# Reading a charged, small-residue surface: an antibody against L-rhamnose mutarotase

How does an antibody hold a surface that offers few large features to grip? The site on L-rhamnose mutarotase (from Rhodobacterales) is mostly helical. Acidic and basic side chains sit close together, separated by small patches of alanine and cysteine, and polar loops run along the edge. A binder has to match each charge with its opposite and fill the shallow patches without crowding them.

Every structure and outcome here is computed from modelled complexes of target and binder; nothing is measured.

Target sequence: MTRHLMATRILPSHVQEYLAMHRAPDPAVGPALLAHGHADYRLHLLGGYAIASFDYLGSDLDADRARLRALPELADWMACTKACQAPLSEAPNAPVWSPLQQIYPLQGER

Starting antibody, heavy chain (HC) and light chain (LC): VH: QVQLQQSGPDVVRPGVSVKISCKGSGYTFTEYSIHWVKQSHAKSLEWIGVIYVKSDFTKYNQKFKGKAAITVDKSSSTAYLELARLTSEDSAIYYCASKNNSLALDYWGQGTSVTVSS VL: DIVLTQSPATLSVTPGDSVSLSCRASQTVQDILHWYQQKSHESPRLLIKYASELVSGIPSRFSGSGSGTDFTLSINSVETEDFGMYFCQQSITRRNTFGAGTKLELK

Structure prediction before any mutation:
Amino acid sequence: MTRHLMATRILPSHVQEYLAMHRAPDPAVGPALLAHGHADYRLHLLGGYAIASFDYLGSDLDADRARLRALPELADWMACTKACQAPLSEAPNAPVWSPLQQIYPLQGER
Amino acid sequence: QVQLQQSGPDVVRPGVSVKISCKGSGYTFTEYSIHWVKQSHAKSLEWIGVIYVKSDFTKYNQKFKGKAAITVDKSSSTAYLELARLTSEDSAIYYCASKNNSLALDYWGQGTSVTVSS
Amino acid sequence: DIVLTQSPATLSVTPGDSVSLSCRASQTVQDILHWYQQKSHESPRLLIKYASELVSGIPSRFSGSGSGTDFTLSINSVETEDFGMYFCQQSITRRNTFGAGTKLELK
């Protein structure tokens, strides 16, 4: 299955807070990711950008991500991490997380 | 440099509300959080809550839920603390504070004295 | 909530004395404990972050140590400008709590 890469910007004043949250994450985070088809989930930080990487095992990624963000048991965790994030674009209603464009190999080519 | 400038002292009657301002300068206001801290007569410090300016997300100390409301006006780079139904126990100095990419409160406003008297 | 207990409540000292202020947490805060100084009629001032990291511009006579639940702020050779209140604060849970403070005063 295709591995997904997504990125967001971490506000410069909140980078240390964001890192500290992930040193002791809510223990429900890992199981919830997997239950919603996000396998082998990894999160990296480079130059103020957080980059998420995962194999998607489900049938509707957008629906699974919406359900994941709406889990009541993760409401505080999701709100606190989102408060540290910003969309990559200043456009109105830009999504907080954006997929990375694959430039090699091109999708659907050998 | 980062500066947090608070509104002046208030003397108010019991039962009314007060709104304290905290204007930030010297940095990109929307990329920071603003924390509020109460210092009571006994000199003790209590964290009231935080607003993350870009998202408007607030988080409160449970003791201050229903007492405090934290808001922000992004266009004026100003955060506000509103205190409702004031009693003598609300008489204190109130500080706004902010972090400099750390878990500590690096920058503090000068404080705003609120006195609740009959 | 994590309770921070500072001791002693008051230290009376003569300039030149060396002192230690204690802060104890009700559960581990790792190294995520910070120290503030507040002089009379002033806002708190960050001295030390992460238990032992001296903030730029703070005199080297200040130092911090500890981890987990037990923390110490040390002042080597107290100066007259050091009198005031000292607070510890934890931020491991994003719900900051402060100790009640230690007053450092002239003997």
């Amino acid at each position: 299955m295709t591995r997904h890469l997504m990125a967001t910007r971490i506000l410069p004043s909140h980078v240390q807070e964001y890192l500290a949250m992930h040193r002791a994450p809510d223990p429900a985070v890992g199981p919830a990711l997997l239950a919603h088809g996000h396998a082998d989930y990894r999160l990296h930080l480079l130059g103020g950008y957080a980059i998420a990487s995962f194999d998607y095992l489900g049938s509707d990624l957008d629906a699974d991500r919406a359900r994941l963000r709406a889990l009541p048991e993760l409401a505080d965790w999701m709100a606190c991490t989102k408060a540290c994030q910003a969309p990559l674009s200043e456009a109105p209603n830009a999504p907080v997380w954006s997929p990375l464009q694959q430039i090699y190999p091109l999708q659907g080519e050998r | 440099q980062v500066q947090l400038q608070q509104s002046g002292p208030d003397v108010v009657r019991p039962g009314v509300s007060v709104k304290i301002s905290c204007k930030g300068s010297g940095y990109t206001f929307t990329e920071y959080s603003i924390h509020w801290v109460k210092q009571s007569h006994a000199k003790s410090l209590e964290w009231i809550g935080v607003i993350y300016v870009k998202s408007d997300f607030t988080k409160y100390n449970q003791k201050f839920k229903g007492k405090a409301a934290i808001t922000v006006d992004k266009s004026s780079s100003t955060a506000y603390l509103e205190l409702a139904r004031l009693t003598s126990e609300d008489s204190a100095i109130y500080y706004c504070a902010s972090k400099n990419n750390s878990l500590a409160l690096d920058y503090w406003g000068q404080g705003t004295s609120v006195t609740v008297s009959s | 909530d994590i309770v921070l207990t500072q001791s002693p409540a008051t230290l009376s000292v003569t300039p030149g004395d060396s002192v230690s202020l204690s802060c104890r947490a009700s559960q581990t805060v790792q190294d995520i404990l910070h120290w503030y100084q507040q002089k009379s009629h002033e806002s708190p001032r960050l001295l030390i972050k992460y238990a032992s990291e001296l903030v730029s511009g703070i005199p080297s006579r200040f130092s911090g140590s500890g981890s987990g639940t037990d923390f110490t702020l040390s002042i080597n050779s107290v100066e007259t400008e050091d009198f005031g209140m000292y607070f510890c604060q934890q931020s491991i849970t994003r719900r900051n709590t402060f100790g009640a403070g230690t007053k450092l005063e002239l003997k």

Residues are numbered sequentially along each chain, not by an antibody scheme. On the target, the acids are E17 and D76, and the bases are R9, R23 and K82. The small patch includes A79, C80 and A83, and the loops contribute L11, S13, H14 and A86. Each round below changes the current lead, which is the best design so far.

## Round 1: HC S33P and N101I

What happens with S to P at position 33 and N to I at position 101, both on HC? S33 lightly contacts target H14. N101 sits against S13 and Q16, and its side chain hydrogen bonds to the backbone of V15 and Q16.

Prediction: the pair scores far below the current lead, so the start stays. The model gives no reliable placement for either new residue. Isoleucine's side chain cannot hydrogen bond, which probably hurts, but the proline may share the blame.

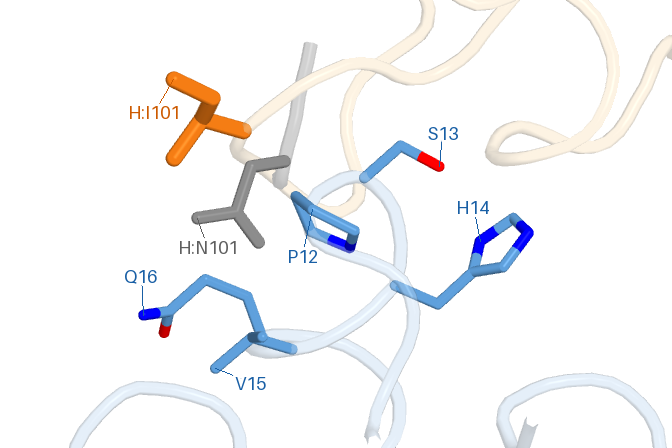
N to I at HC 101, laid onto the earlier design's pose: old side chain gray, new one orange, target residues P12, S13, H14, V15 and Q16 blue. Here and below, any dashes link polar atoms that lie close in one sampled model; the text counts only contacts that most of the models share.

## Round 2: HC E31T, Y32K and Y52M

Three HC replacements come together: E to T at position 31, Y to K at 32 and Y to M at 52. E31 forms a salt bridge with target R9, rests on L11 and hydrogen bonds to S13 through its backbone. Y32 touches S13. Y52 contacts H14, E17 and A83, with a hydrogen bond to E17. Can the interface absorb all three?

Prediction: the set is predicted to weaken binding greatly, and it is dropped. No dependable pose emerges. Threonine has no charge to offer R9, a likely cost, though the three effects cannot be separated.

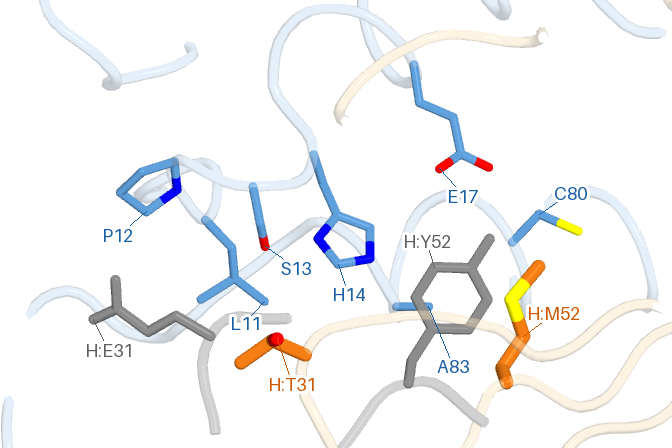
Y to M at HC 52 and E to T at HC 31, with target residues L11, P12, S13, H14, E17, C80 and A83.

## Round 3: HC N101R

Would a long, charged side chain serve at HC 101? The replacement is N to R, alone. In the current lead, N101 contacts S13 and Q16 and hydrogen bonds to the backbone of V15 and Q16.

Prediction: this replacement is predicted to diminish binding, and the lead is unchanged. R101 only grazes P12, S13 and Q16, and both hydrogen bonds are gone. HC K59 gains contact with C80 and HC L103 with Q16, apparently too little to compensate. Arginine is probably too bulky for a spot that suits a compact amide.

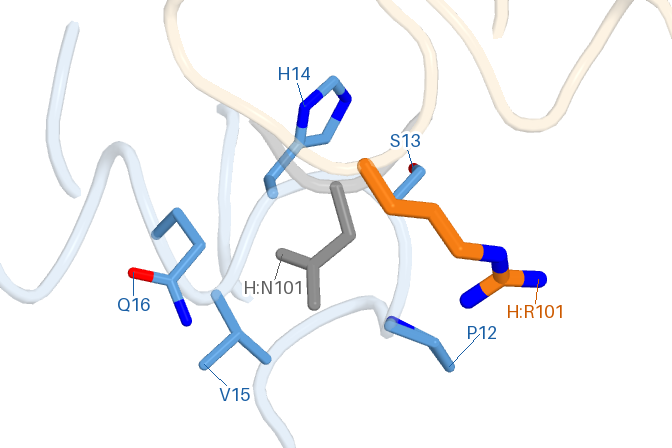
N to R at HC 101, with target residues P12, S13, H14, V15 and Q16.

## Round 4: HC S33Y and N101D, LC I32D

What if HC takes S to Y at position 33 and N to D at 101, while LC takes I to D at 32? HC S33 lightly meets H14, HC N101 makes the contacts described above, and LC I32 has no steady contact with the target.

Prediction: the predicted effect is strongly negative, and none of the three is kept. The model cannot settle on a pose. Aspartate is close to asparagine in size but adds a negative charge, which may disturb the contacts at 101; the other two changes could matter as much.

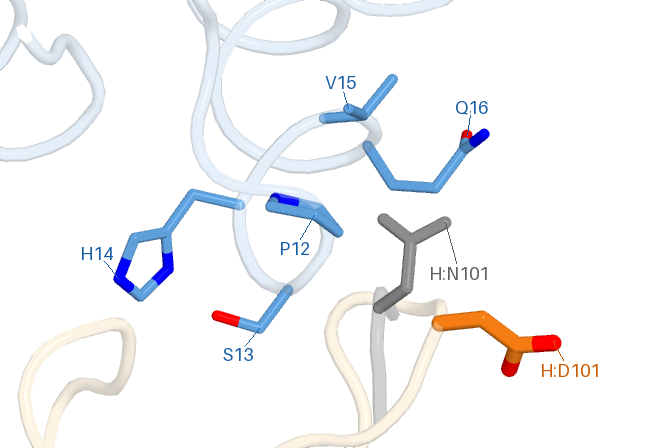
N to D at HC 101, laid onto the earlier design's pose, with target residues P12, S13, H14, V15 and Q16.

## Round 5: HC S102D and LC R94T

Here S becomes D at HC position 102 and R becomes T at LC position 94. S102 only brushes Q16. LC R94 lies against M21 and C80 and forms a salt bridge with D76. Does the light chain need that arginine?

Prediction: the double replacement scores far below the current lead, which stays. D102 still just brushes Q16. T94 keeps C80 but loses M21 and the salt bridge, since threonine carries no charge. HC N101 also loses its hydrogen bond to V15. The lost charge pair is a plausible cause, not an isolated one.

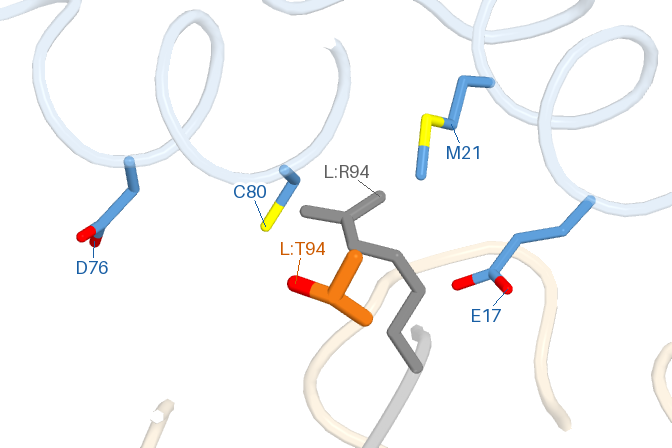
R to T at LC 94, with target residues E17, M21, D76 and C80.

## Round 6: HC T28I and Y32N

Two neighbours in the first HC loop change: T to I at position 28 and Y to N at position 32. T28 has no steady contact with the target, while Y32 rests against S13. Is the tyrosine ring needed there?

Prediction: the pair is predicted to strengthen binding, and both replacements join the current lead. Yet the listed contacts hardly move: N32 still rests against S13, and I28 still touches nothing steadily. They do not explain the gain, nor show which replacement brings it.

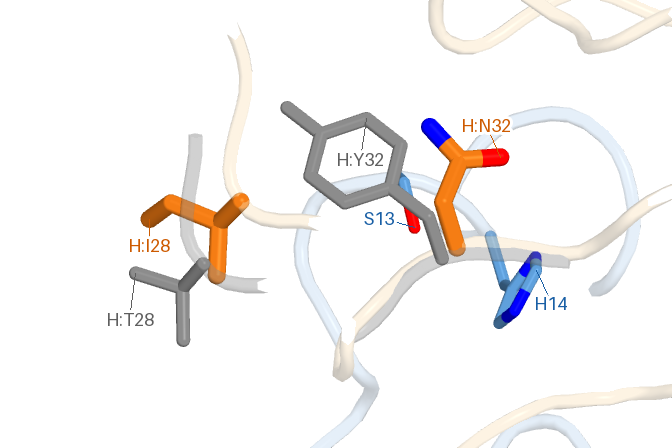
Y to N at HC 32 and T to I at HC 28, with target residues S13 and H14.

## Round 7: HC N100D

What does an added negative charge do at a position that makes no steady contact? The replacement is N to D at HC 100.

Prediction: binding is expected to stay about level, and the lead is kept as it was. D100 finds no steady partner either. With no contact before or after, a flat result is unsurprising.

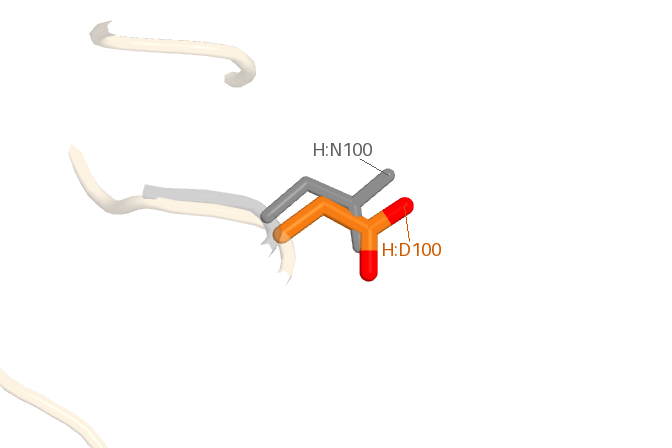
N to D at HC 100, where no target residue is close enough to be drawn.

## Round 8: HC Y52R, F57L and K99E

Three HC replacements arrive at once: Y to R at position 52, F to L at 57 and K to E at 99. Y52 contacts H14, E17 and A83 and hydrogen bonds to E17. F57 covers A79, C80 and A83. K99 passes close to E17. How much of this surface can change together?

Prediction: the set is predicted to weaken binding by a wide margin, and it is rejected. None of the three residues is placed reliably. Glutamate at 99 would put a negative charge near acidic E17, one possible reason among several.

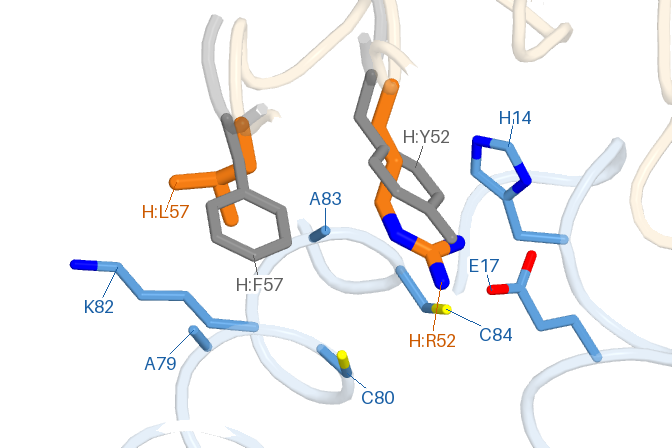
Y to R at HC 52 and F to L at HC 57, laid onto the earlier design's pose, with target residues H14, E17, A79, C80, K82, A83 and C84.

## Round 9: HC E31H

Can histidine stand in for glutamate at HC 31? E31 pairs with R9, rests on L11 and hydrogen bonds to S13 through its backbone. The replacement, E to H, is made alone.

Prediction: the predicted effect is negative, so E31 remains. H31 keeps both L11 and the backbone hydrogen bond; only the salt bridge with R9 disappears. Losing the negative charge is the likely reason.

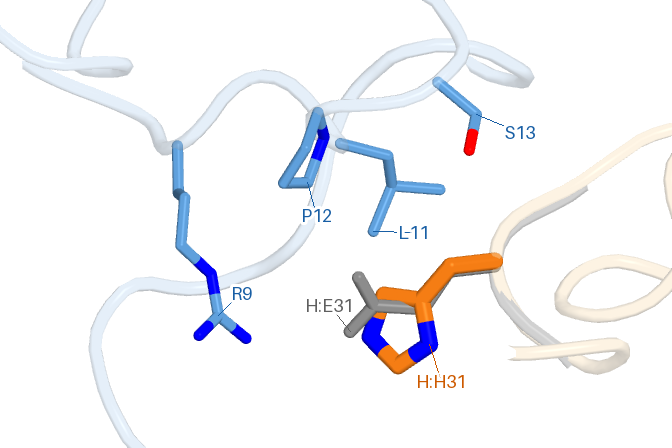
E to H at HC 31, with target residues R9, L11, P12 and S13.

## Round 10: HC S55G and L103G, LC R94K

What follows when S goes to G at HC 55, L to G at HC 103 and R to K at LC 94? S55 skims A83, and L103 fills space against E17 and A20. In this lead's model, LC R94 makes only light contact with M21.

Prediction: the trio scores far below the current lead, and nothing is carried forward. The model finds no trustworthy pose. Glycine has no side chain to replace leucine's nonpolar contact, probably a cost, but the shares are unknown.

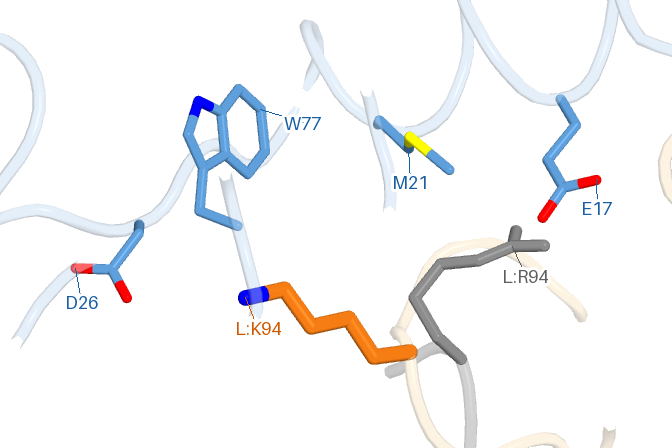
R to K at LC 94, with target residues E17, M21, D26 and W77.

## Round 11: HC Y52E

What does a lone Y to E at HC 52 do? Y52 contacts H14, E17 and A83 and hydrogen bonds to acidic E17.

Prediction: the score is about the same as the current lead's, and Y52 stays. The model gets there by shifting the whole pose. E52 now lies against C80, and F57 adds A75 and D76. E31 loses its salt bridge with R9 and swaps its backbone hydrogen bond from S13 to H14, while N32 leaves S13. A glutamate beside E17 would face like charge, which may favor the shift.

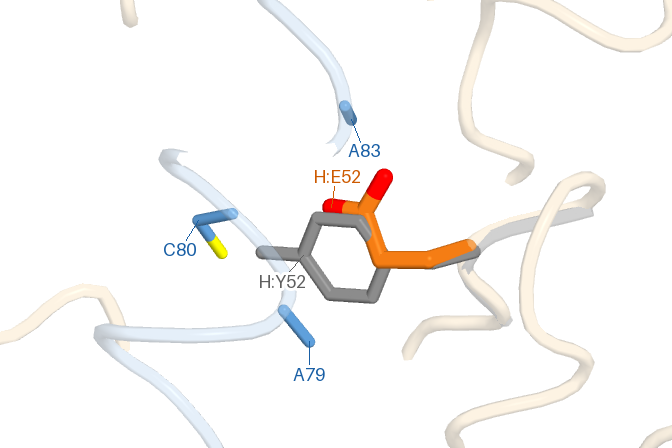
Y to E at HC 52, the old binder laid onto the new pose, with target residues A79, C80 and A83.

## Round 12: HC K99P

Does the slight contact between HC K99 and target E17 matter? Here K becomes P at position 99, with nothing else changed.

Prediction: the replacement is predicted to diminish binding, and K99 is retained. P99 makes no steady contact, and E31 also loses its hold on L11. Proline lacks lysine's positive charge, which probably suits the neighbourhood of E17.

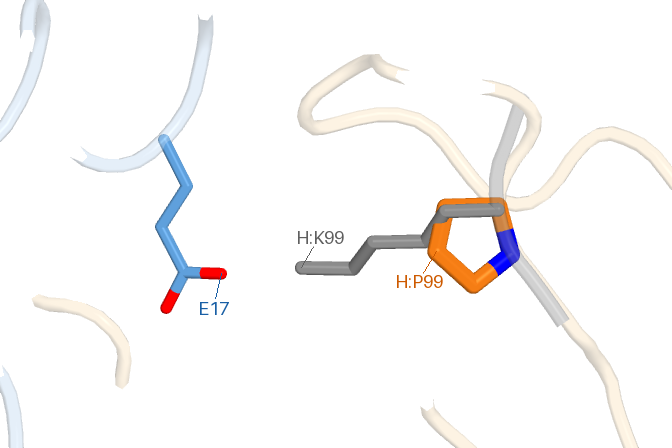
K to P at HC 99, with target residue E17.

## Round 13: HC S55D

HC S55 merely skims A83. What does an acid do in its place, with S to D at position 55 the only change?

Prediction: this is predicted to boost binding, and D55 enters the current lead. It forms a salt bridge with target K82. Neighbouring K54 now hydrogen bonds to the backbone of K82 and Q85, although its positive charge lies near that of K82; F57 loses A83. The new pairing of opposite charges is the likeliest source of the gain.

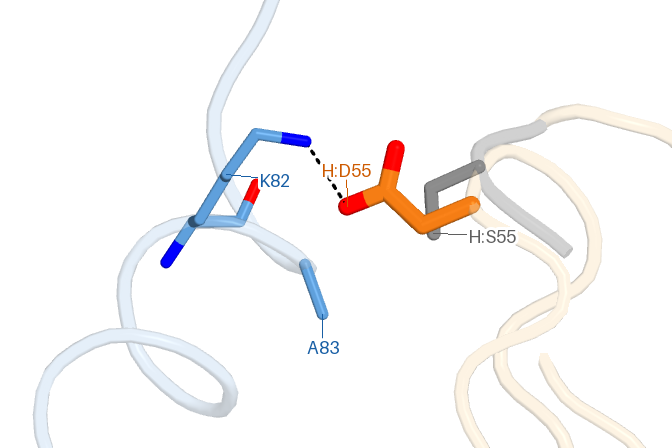
S to D at HC 55, with target residues K82 and A83.

## Round 14: HC K54Y and N100D, LC Q30E

Three positions change: K to Y at HC 54, N to D at HC 100 and Q to E at LC 30. K54 rests on L11, hydrogen bonds to the backbone of K82 and Q85, and sits near K82's like charge. HC N100 and LC Q30 have no steady contact. Is K54 worth keeping?

Prediction: the combination scores above the current lead, and all three replacements are adopted. Y54 lies across L11, A86 and P87, and LC E30 forms a salt bridge with R23. D55 and F57 both reach A83, while K59 loses C80. Relief of like charge at K82 and the new pair at R23 fit the gain, but the round does not divide the credit.

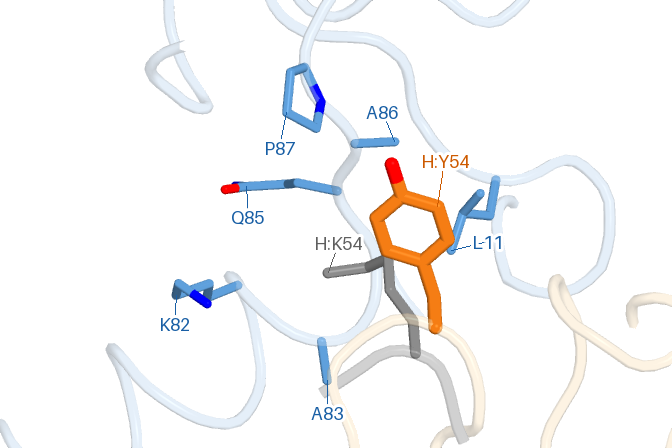
K to Y at HC 54, with target residues L11, K82, A83, Q85, A86 and P87.

## Round 15: HC E31D and LC E30Y

Can a shorter acid do the work of HC E31, and can tyrosine replace LC E30? The replacements are E to D at HC 31 and E to Y at LC 30. E31 holds R9, L11 and S13; LC E30 pairs with R23.

Prediction: the two together are predicted to weaken binding, and both glutamates stay. D31 keeps only its backbone hydrogen bond to S13, and Y30 just grazes R23 and A24. Two salt bridges vanish, a sensible explanation that leaves their relative weight open.

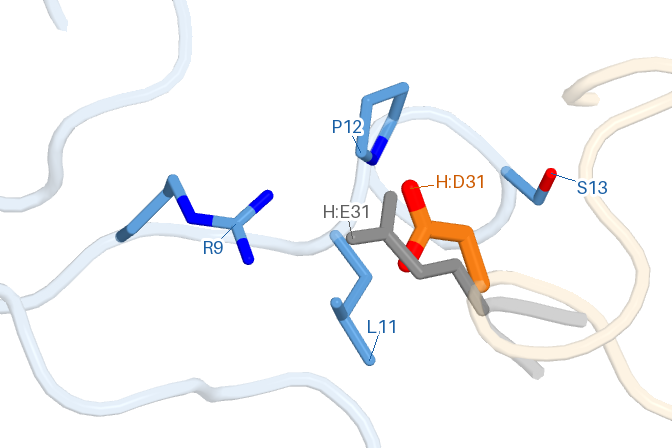
E to D at HC 31, with target residues R9, L11, P12 and S13.

## Round 16: HC E31K, S33Y and D55L

On HC, E becomes K at position 31, S becomes Y at 33 and D becomes L at 55. E31 pairs with R9, S33 brushes H14, and D55 pairs with K82 and contacts A83. Could new contacts replace those pairings?

Prediction: the predicted effect is negative and large, and the set is discarded. The pose shifts. Y33 gains contacts with E17 and A83, plus hydrogen bonds to E17 and the backbone of C80. L55 touches A79 and K82; K31 keeps L11, with its backbone hydrogen bond now to H14. Y52 moves to D76, A79 and C80, and N32 leaves S13. The likely cost is the loss of both salt bridges.

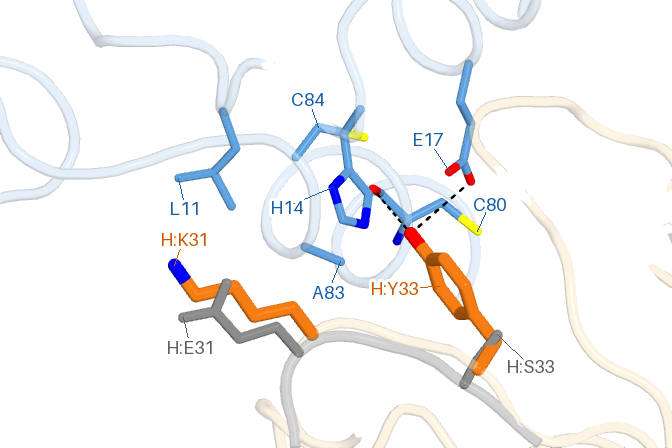
E to K at HC 31 and S to Y at HC 33, the old binder laid onto the new pose, with target residues L11, H14, E17, C80, A83 and C84.

## Round 17: HC Y54V and F57W

How do a smaller residue at HC 54 and a larger one at HC 57 fare together? The replacements are Y to V and F to W. Y54 covers L11, A86 and P87; F57 covers A79, C80 and A83.

Prediction: the pair scores below the current lead, which stands. W57 keeps all three of F57's contacts. V54 holds L11 and picks up A83 but gives up A86 and P87, as its smaller side chain might suggest. N32 also loses S13, and LC E30 loses its salt bridge with R23, so the cause remains shared.

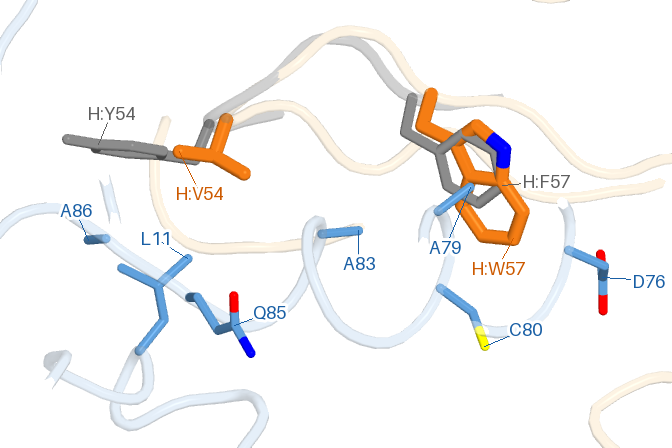
F to W at HC 57 and Y to V at HC 54, with target residues L11, D76, A79, C80, A83, Q85 and A86.

## The design that leads

The best design is the lead adopted in Round 14. It carries HC T28I, Y32N, K54Y, S55D and N100D, with LC Q30E, and is predicted to bind far better than the start.

Final design, HC and LC: VH: QVQLQQSGPDVVRPGVSVKISCKGSGYIFTENSIHWVKQSHAKSLEWIGVIYVYDDFTKYNQKFKGKAAITVDKSSSTAYLELARLTSEDSAIYYCASKDNSLALDYWGQGTSVTVSS VL: DIVLTQSPATLSVTPGDSVSLSCRASQTVEDILHWYQQKSHESPRLLIKYASELVSGIPSRFSGSGSGTDFTLSINSVETEDFGMYFCQQSITRRNTFGAGTKLELK

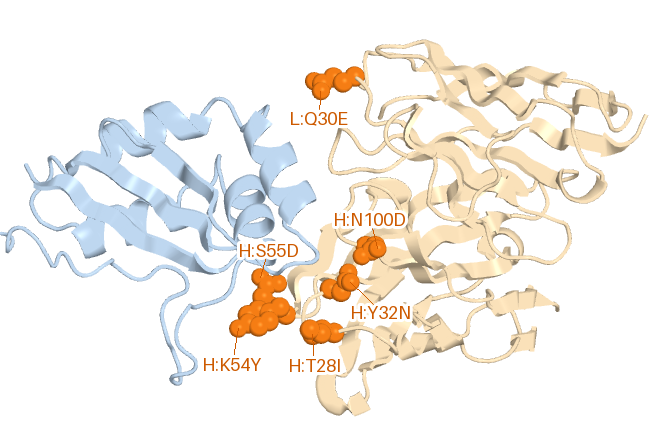
The whole final complex, target pale blue and binder pale orange, with the side chains that differ from the start as orange spheres.

## What this target wants from a binder

The predictions favor matching charges first. An acid at HC 55 to meet K82 has the clearest support, because S to D was tested alone. Glutamate at HC 31 suits R9: histidine alone scores lower, and threonine, aspartate and lysine all sit in losing combinations. Glutamate at LC 30, facing R23, looks useful, though it was never tested alone. HC K59 and LC R94 both pair with D76 in the final model; K59 was never varied, and R94 was changed only in company. A base at HC 99, near E17, also seems worth keeping.

Next comes fit. Asparagine at HC 101 is favored for its hydrogen bonds to the target's backbone; arginine alone does worse, and isoleucine and aspartate appear only in failed groups. Aromatic residues at HC 54 and 57 cover the loop and the small patch well, and leucine at HC 103 fills space beside A20, but the evidence for all three comes from grouped changes. Tyrosine at HC 52 makes good contacts, yet glutamate scores about level by shifting the pose, so it is not strictly required.

The things to avoid are like charges face to face, the loss of an existing salt bridge, and bulk at HC 101. Some questions stay open: the contacts do not explain the gain from HC T28I and Y32N, and HC N100D is neutral when tested alone.